# Editing a nanobody against a Serratia CbtA family toxin

The target is a TA system toxin of the CbtA family from Serratia, possibly one domain of it: MKTTAIELGGLPAPAIYQQLLTFLLDRHYGLTLNDTPYSDPEAVRTQIDTGASIQETINDLVEEHCLVRIDRNLRPWMEHSAYLSAGDILRAYRAIGLSLQKS

The starting nanobody, numbered sequentially rather than by an antibody scheme: QVQLQESGGGLVQAGGSLRLSCAASGSISRIPFMGWYRQAPGKEREFVAAIRSSGRIKYADSVKGRFTISRDNAKNTVYLQMNSLKPEDTAVYYCAVLLFRRGESIYWGQGTQVTVSS

Computed backbone of the complex, before any changes:
């Protein structure tokens, strides 16, 4: 199955944005869209309107609700970031069949 | 319960200025998104400007350079300074805020009329 290319800076459809949010929330935090504002397409539209990246949108949730990653092997003596990294975003795109485009 | 109180609309001549404000009150925590949309008669509601709690700002292309958005986090209030107003800016302006909660998360003000005469 071929990877679907999509323009990141021009994500016009809330459904693609929600698909990425769904994957990242489940994979890294064990949450669903219904646990967040973003099951509502209008809330997603505001993020798209403002040019908020998927990373920024989720990291705002992490900060507001003090979310904890579920996908890390934590060592008690080390500080670990709860935020998504750029690498997490890239892996999500690959997992759902999207690719990055220059635009 | 969250309430939005908008003010600052009115009638102004082309080239003039207005300042809109919108105060959010009620049972609210930090507000990640505050912004302005507008709707002219017979048109869909369109984005105007937004400011995030991080300080990041975005403007619609049609208002860049003329409008300035700001917020006062202590008062949960967003402002829109509108300069060099044009008749095309005539619309009802709506304040919008996003809250981090399940279900209904986006809140809209009642709207304030801005009319720009030529």
């Amino acid at each position: 199955m071929k990877t679907t290319a999509i323009e990141l800076g021009g994500l016009p459809a809330p459904a693609i944005y929600q698909q990425l949010l769904t994957f990242l929330l489940d994979r890294h935090y064990g949450l669903t869209l219904n646990d967040t504002p973003y099951s509502d397409p209008e809330a997603v539209r505001t993020q798209i309107d403002t040019g908020a990246s998927i990373q920024e949108t989720i990291n705002d949730l992490v900060e507001e609700h003090c979310l904890v990653r579920i996908d890390r092997n934590l060592r008690p003596w080390m500080e670990h970031s709860a935020y998504l990294s750029a690498g997490d975003i890239l892996r999500a795109y690959r997992a759902i069949g999207l690719s990055l485009q220059k635009s | 319960q969250v309430q939005l109180q908008e003010s600052g609309g009115g009638l102004v001549q082309a080239g003039g200025s207005l300042r809109l404000s919108c105060a959010a009150s009620g049972s609210i925590s930090r507000i990640p998104f505050m912004g302005w949309y507008r709707q002219a008669p017979g048109k869909e509601r369109e984005f105007v400007a937004a400011i995030r709690s991080s300080g990041r700002i975005k403007y619609a292309d049609s208002v860049k350079g003329r409008f300035t958005i700001s917020r006062d986090n202590a008062k949960n209030t967003v402002y829109l300074q509108m300069n060099s107003l044009k008749p095309e800016d005539t619309a009802v302006y709506y304040c919008a805020v996003l809250l981090f909660r399940r279900g209904e998360s986006i809140y809209w003000g009642q709207g304030t009329q801005v009319t720009v005469s030529s």

All structures and outcomes here are computed, not measured, and real binding may differ.

## 1. I106V

The binder's Ile106, in CDR3, rests against the target's Glu42 and Thr46. Would I106V hurt binding?

No, it is predicted to help, and it makes the running best. Valine keeps both contacts and adds Ala43, while the backbone of binder Ser105 gains a hydrogen bond to target Asp40. The shorter side chain probably lets the loop settle closer.

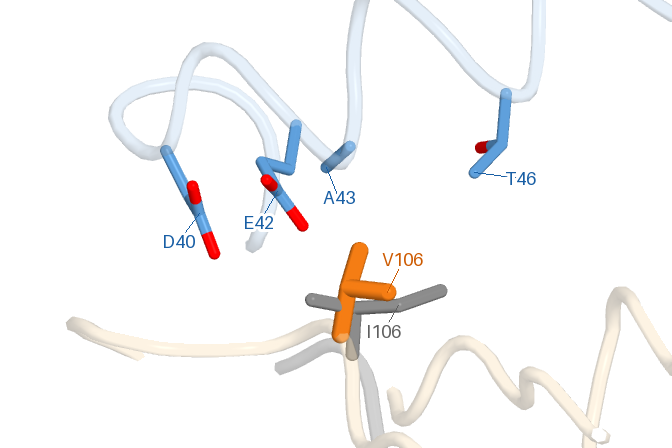
I106V beside target Asp40, Glu42, Ala43 and Thr46, with the old side chain gray, the new one orange and target residues blue. Each close-up shows one of several predicted models, with close polar atoms joined by dashes; the discussion ignores those that don't recur across predictions.

## 2. R101S and E104M

In CDR3, Arg101 grazes target Thr36 and Pro37, and Glu104 grazes Asp40. Which way do R101S and E104M shift affinity?

Sharply downward, the model predicts. It finds no convincing bound arrangement, which such faint contacts do not explain.

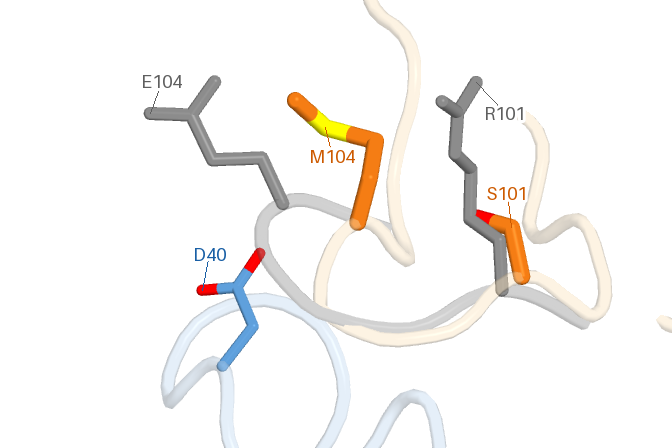
R101S and E104M near target Asp40.

## 3. A50P and R52Y

In CDR2, Ala50 brushes target Thr50, while Arg52 hydrogen-bonds to Gln47 and forms a salt bridge with Asp60. What direction does binding take with A50P and R52Y?

Predicted binding deteriorates greatly, and the nanobody cannot be placed reliably. Tyrosine cannot replace the charge pairing, and proline may distort the strand, so either could be responsible.

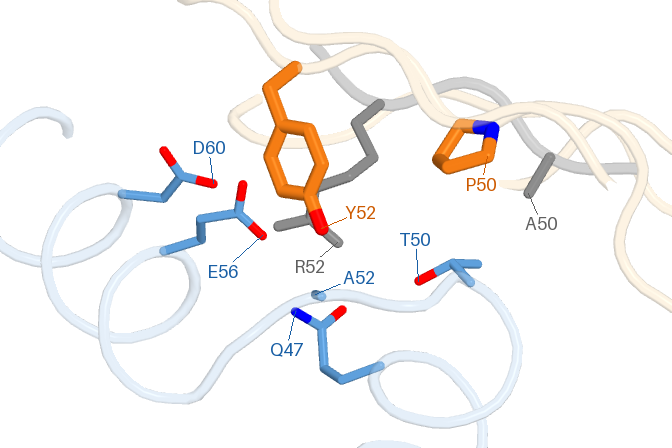
R52Y and A50P with target Gln47, Thr50, Glu56 and Asp60.

## 4. R30H and R102S

Arg30 in CDR1 forms a salt bridge with target Glu64, and Arg102 in CDR3 forms one with Asp35. True or false: R30H with R102S would outperform the running best.

True, by prediction, and both edits are kept. His30 lies against target His65 and Ser102 against Asn34. Binder Arg52 now pairs with Glu64 and hydrogen-bonds to Tyr38, which may compensate for the surrendered salt bridges.

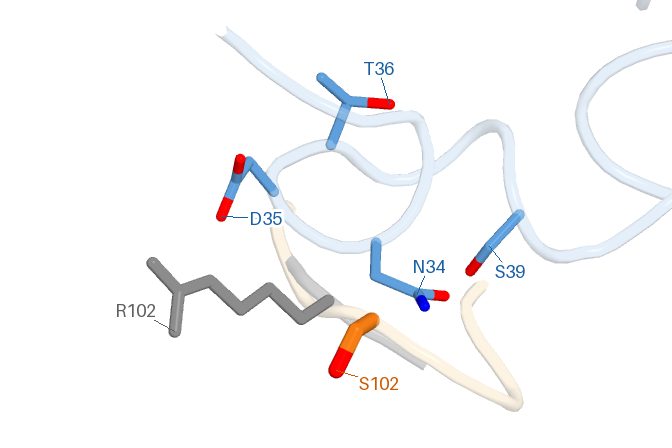
R102S with target Asn34, Asp35, Thr36 and Ser39.

## 5. S53H and V106R

Ser53 in CDR2 only skims target Glu64. Val106 sits against Glu42, Ala43 and Thr46, its backbone bonded to Asp40. Do S53H and V106R raise binding?

They don't; they are expected to lower it. His53 leans on Glu64, and Arg106 gains a salt bridge to Glu42 and a hydrogen bond to Thr46. However, it stops packing on Ala43 and Thr46, and that snug fit may matter more.

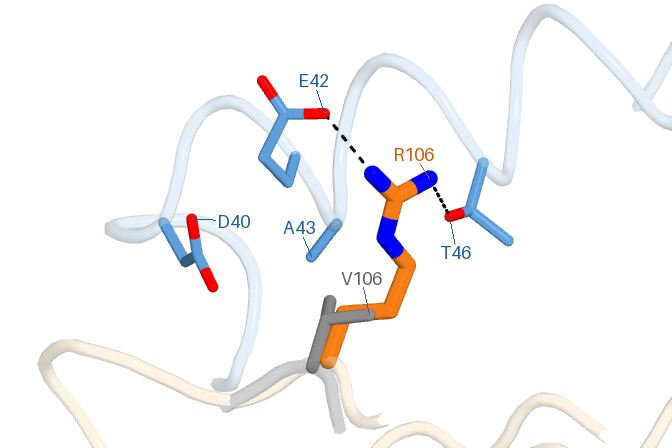
V106R with target Asp40, Glu42, Ala43 and Thr46.

## 6. F100H and G103H

In CDR3, Phe100 nestles among target Thr36, Pro37, Leu61 and His65, and the Gly103 backbone bonds to Ser39. Does the F100H and G103H candidate outperform the running best?

No, it is predicted to underperform badly. His100 hydrogen-bonds to Glu64 and His65 but leaves Thr36 and Pro37, His103 holds no lasting contact, and binder Arg52 loses Tyr38 and Glu64. A polar ring may suit this partly hydrophobic patch poorly.

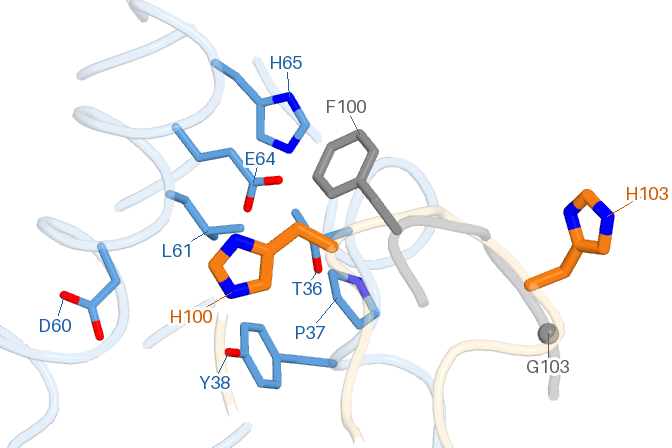
F100H and G103H with target Thr36, Pro37, Leu61, Glu64 and His65.

## 7. R56S and S105V

Arg56 in CDR2 pairs with target Glu56 and Asp60. Ser105 in CDR3 hydrogen-bonds to the Pro37 backbone and, through its own backbone, to Asp40. Would R56S with S105V hurt binding?

Yes, it is predicted to hurt severely, leaving no dependable binding position. The edits remove a positive charge and a bonding hydroxyl, and either loss could be the cause.

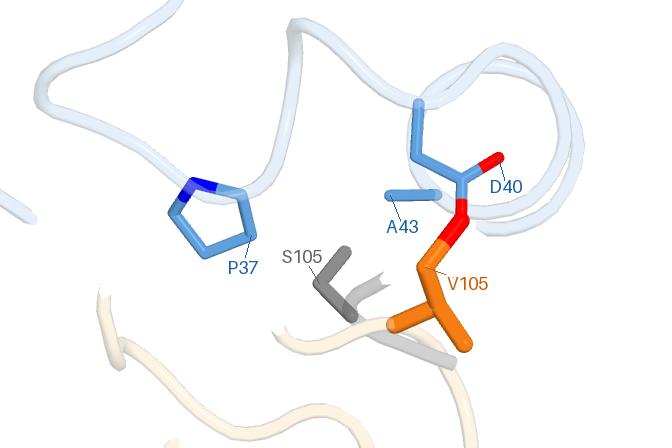
S105V with target Pro37, Asp40 and Ala43.

## 8. F100Q and V106P

Phe100 covers the target patch around Pro37 and Leu61, and Val106 meets the helix carrying Glu42. Where do F100Q and V106P send affinity?

Far downward, in the model, with no clear docking. Glutamine gives up the aromatic surface, and proline lacks the backbone NH that probably bonds to target Asp40.

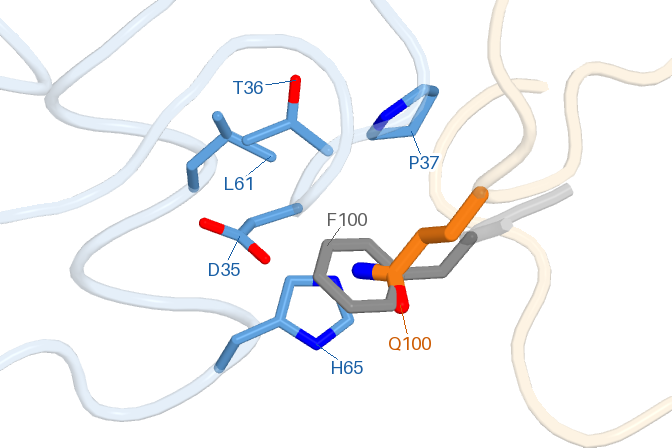
F100Q overlaid on the earlier design's pose, with target Thr36, Pro37, Leu61 and His65.

## 9. S102R and V106T

Ser102 touches target Asn34, while Val106 touches Glu42, Ala43 and Thr46. In which direction, if any, do S102R and V106T move binding?

Steeply down, as computed, and the complex becomes uncertain. Threonine puts a hydroxyl where a methyl was packing. Earlier designs docked with Arg102, so its return is not a sufficient explanation by itself.

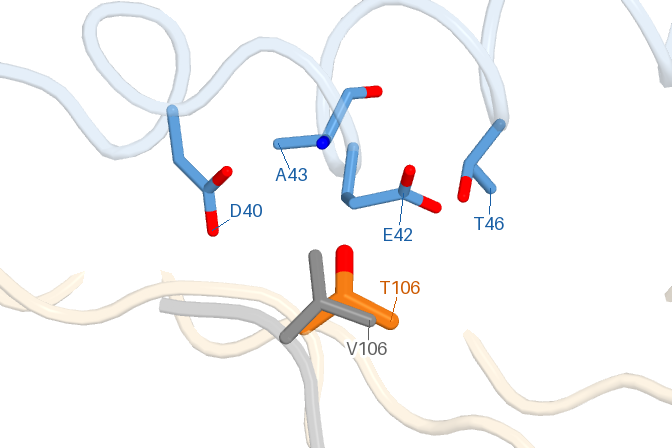
V106T with target Asp40, Glu42, Ala43 and Thr46.

## 10. P32N and S102P

Pro32 in CDR1 makes only glancing contact with target Glu64 and His65, and Ser102 rests on Asn34. True or false: P32N with S102P would beat the running best.

True, the model says, and both edits carry forward. Asn32 hydrogen-bonds to target Tyr38, Pro102 lies on Asp35 and Thr36, and binder His30 bonds to Glu64, although Arg52 lets go of Tyr38 and Glu64. A new polar contact and a stiffer CDR3 could both contribute.

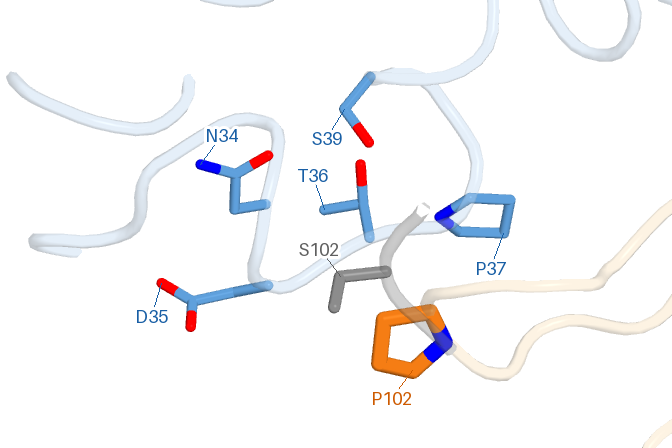
S102P with target Asn34, Asp35, Thr36 and Pro37.

## 11. H30R and V106T

His30 hydrogen-bonds to target Glu64, and Val106 contacts Glu42 and Ala43. Do H30R and V106T raise binding?

They don't; predicted binding falls. Arg30 restores a salt bridge to Glu64, but Thr106 loses Ala43. Both candidates containing V106T fare worse, suggesting a preference for a nonpolar side chain, though neither tests it alone.

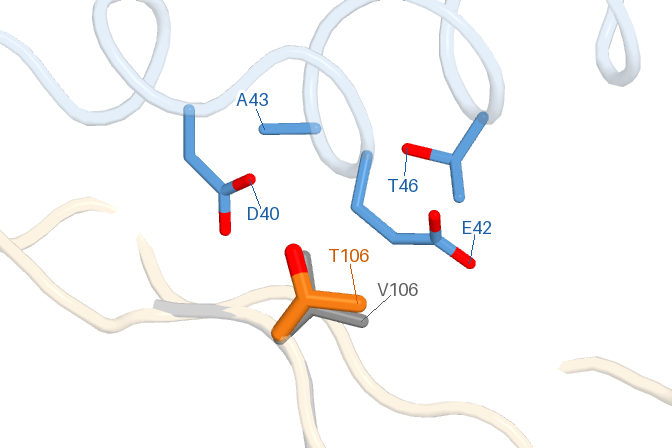
V106T beside target Asp40, Glu42, Ala43 and Thr46.

## 12. R52S and P102T

Arg52 hydrogen-bonds to target Gln47 and Thr50 and pairs with Glu56 and Asp60. Pro102 rests on Asp35 and Thr36. Does R52S with P102T outperform the running best?

No, it is expected to fall far short, without a trustworthy bound structure. Serine has neither the reach nor the charge for arginine's network, a likely cause, though losing the proline may also count.

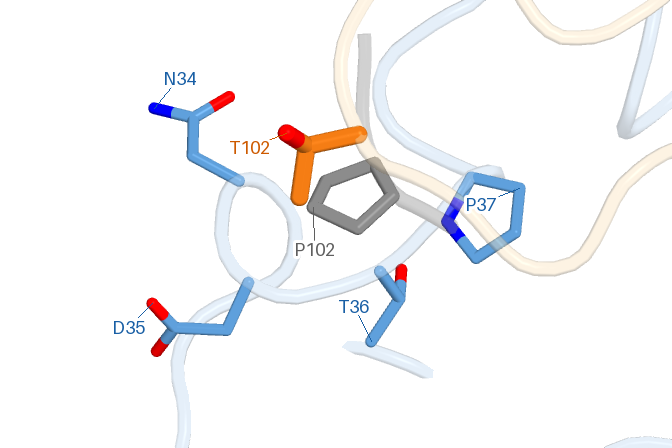
P102T with target Asn34, Asp35, Thr36 and Pro37.

## 13. N32M and P102R

Asn32 bonds to target Tyr38, and Pro102 lies along Asp35 and Thr36. Would N32M with P102R hurt binding?

Yes, the predicted harm is large. Met32 trades the hydrogen bond for contact with target Leu61, and Arg102 forms a salt bridge with Asp35. Binder Arg52 and Arg56 both lose contacts with target Glu56, so the longer side chains may disturb the wider fit.

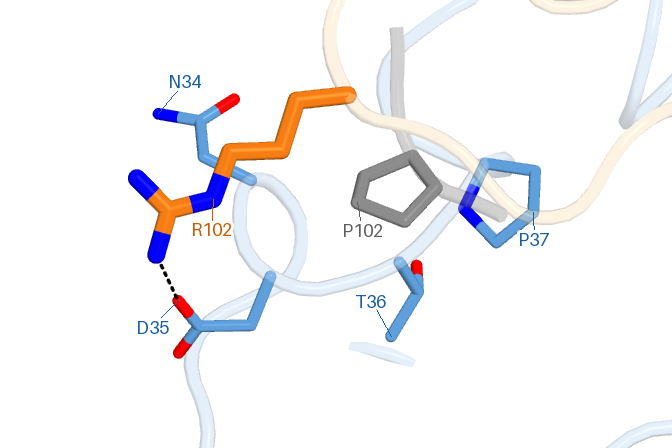
P102R with target Asn34, Asp35, Thr36 and Pro37.

## 14. L98T and R101N

In CDR3, Leu98 lightly touches target Pro37, Tyr38, Ala43, Thr46 and Gln47, and Arg101 grazes Pro37. Which way do L98T and R101N shift affinity?

Neither way; it is likely about unchanged, and the running best stays. Thr98 brushes only Thr46, and Asn101 still grazes Pro37. Binder Arg52 loses two salt bridges, perhaps offset by new hydrogen bonds from Asn32 to target Gln47 and from Phe100's backbone to His65.

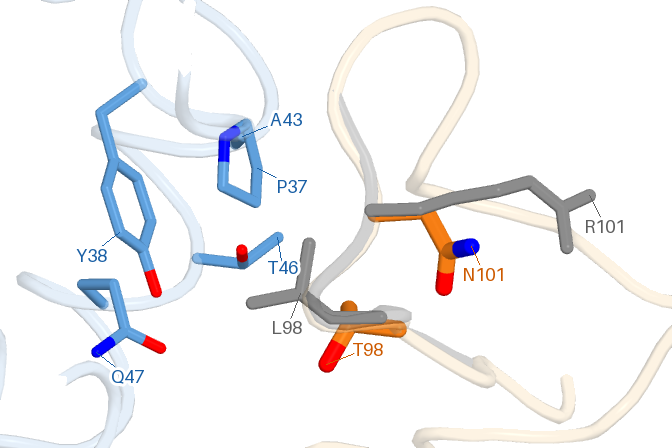
L98T and R101N with target Pro37, Tyr38, Ala43, Thr46 and Gln47.

## 15. A50G and G103Q

Ala50 scarcely reaches target Thr50, and Gly103 scarcely reaches Thr36. What direction does binding take with A50G and G103Q?

No real change is predicted, and neither edit is kept. Neither new residue stays in contact with the target, so there was probably little to lose.

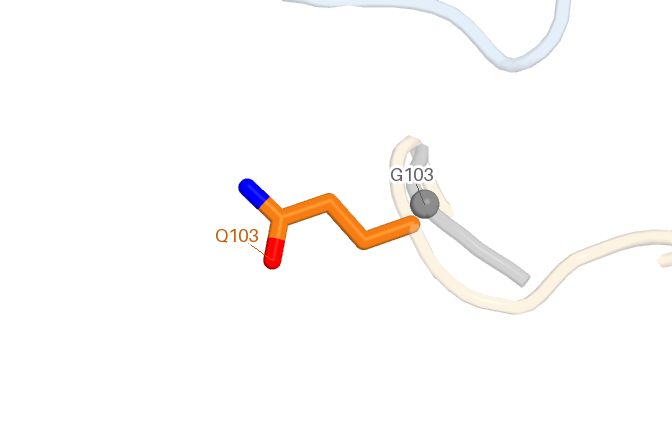
G103Q, with no target residue close enough to draw.

## 16. A50S and F100W

Ala50 brushes target Thr50, and Phe100 now lies against Asp60, Leu61 and Glu64. True or false: A50S with F100W would outperform the running best.

True, according to the prediction, and both edits are adopted. Ser50 remains marginal, while Trp100 spans target Thr36, Pro37, Leu61 and His65. Binder Asn32 moves from Tyr38 to Glu64, and His30 from Glu64 to His65. The larger ring plausibly fills the patch better, although it is not tested alone.

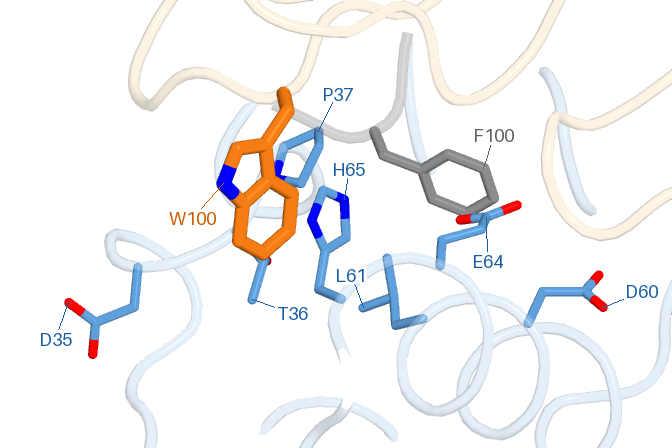
F100W with target Thr36, Pro37, Asp60, Leu61, Glu64 and His65.

## 17. S53N and S54E

In CDR2, Ser53 hydrogen-bonds to target Glu64. Ser54 bonds to Asp60 and Glu64 and touches Glu63. Do S53N and S54E raise binding?

They don't; the model has them lowering it. Asn53 finds no stable partner, and Glu54 brings a negative charge near Asp60. Repulsion and lost hydrogen bonds are the likely costs.

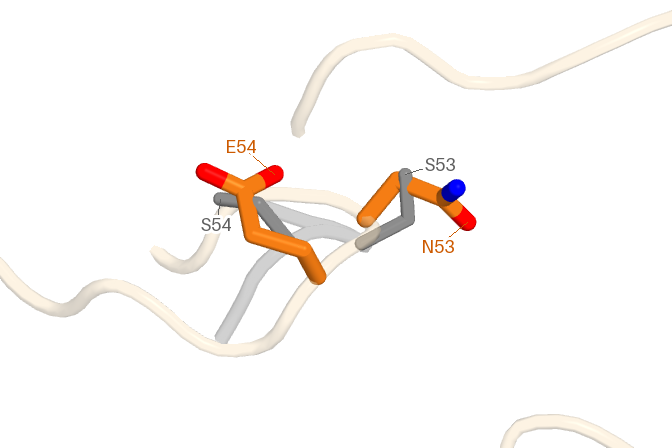
S54E and S53N, with the old binder overlaid on the new pose and no target residue close enough to draw.

## What does this target want from a binder?

The overall best is candidate 16, predicted to bind far better than the start, with a confidently modelled interface. It carries R30H, P32N, A50S, F100W, R102P and I106V: QVQLQESGGGLVQAGGSLRLSCAASGSISHINFMGWYRQAPGKEREFVASIRSSGRIKYADSVKGRFTISRDNAKNTVYLQMNSLKPEDTAVYYCAVLLWRPGESVYWGQGTQVTVSS

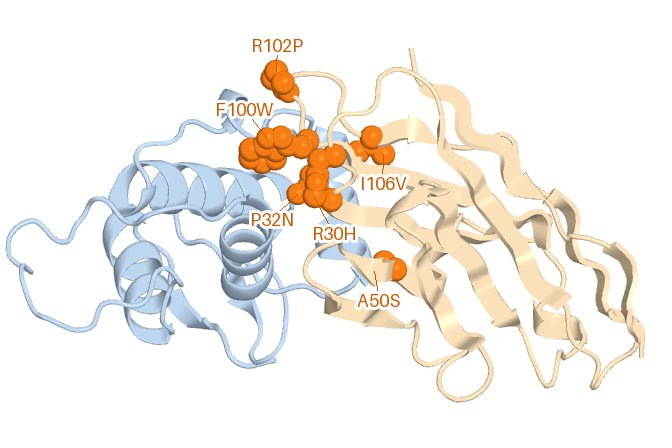
The final complex, with the target pale blue, the binder pale orange and side chains that differ from the start as orange spheres.

The predictions favor positive charge and small hydrogen-bonding groups facing the target's acidic helix. Binder Arg52, Arg56 and Lys58 pair with Glu56, Asp60 and Glu64 between them, while Asn32, Ser53 and Ser54 add hydrogen bonds and His30 rests on His65. The binder's Phe33, Tyr37 and Phe47, never edited, cover target Thr46, Asp49 and Thr50.

In CDR3, they favor a large aromatic at 100 over target Pro37 and Leu61, a compact residue such as proline at 102, serine at 105, and valine at 106, with the backbone free to bond to Asp40.

They disfavor removing Arg52 or Arg56, acid at 54, histidine or glutamine at 100, and polar residues or proline at 106. Extra salt bridges from 30, 102 or 106 accompany no predicted gain. Only I106V is tested alone, so the other preferences are inferences from paired edits and modelled contacts.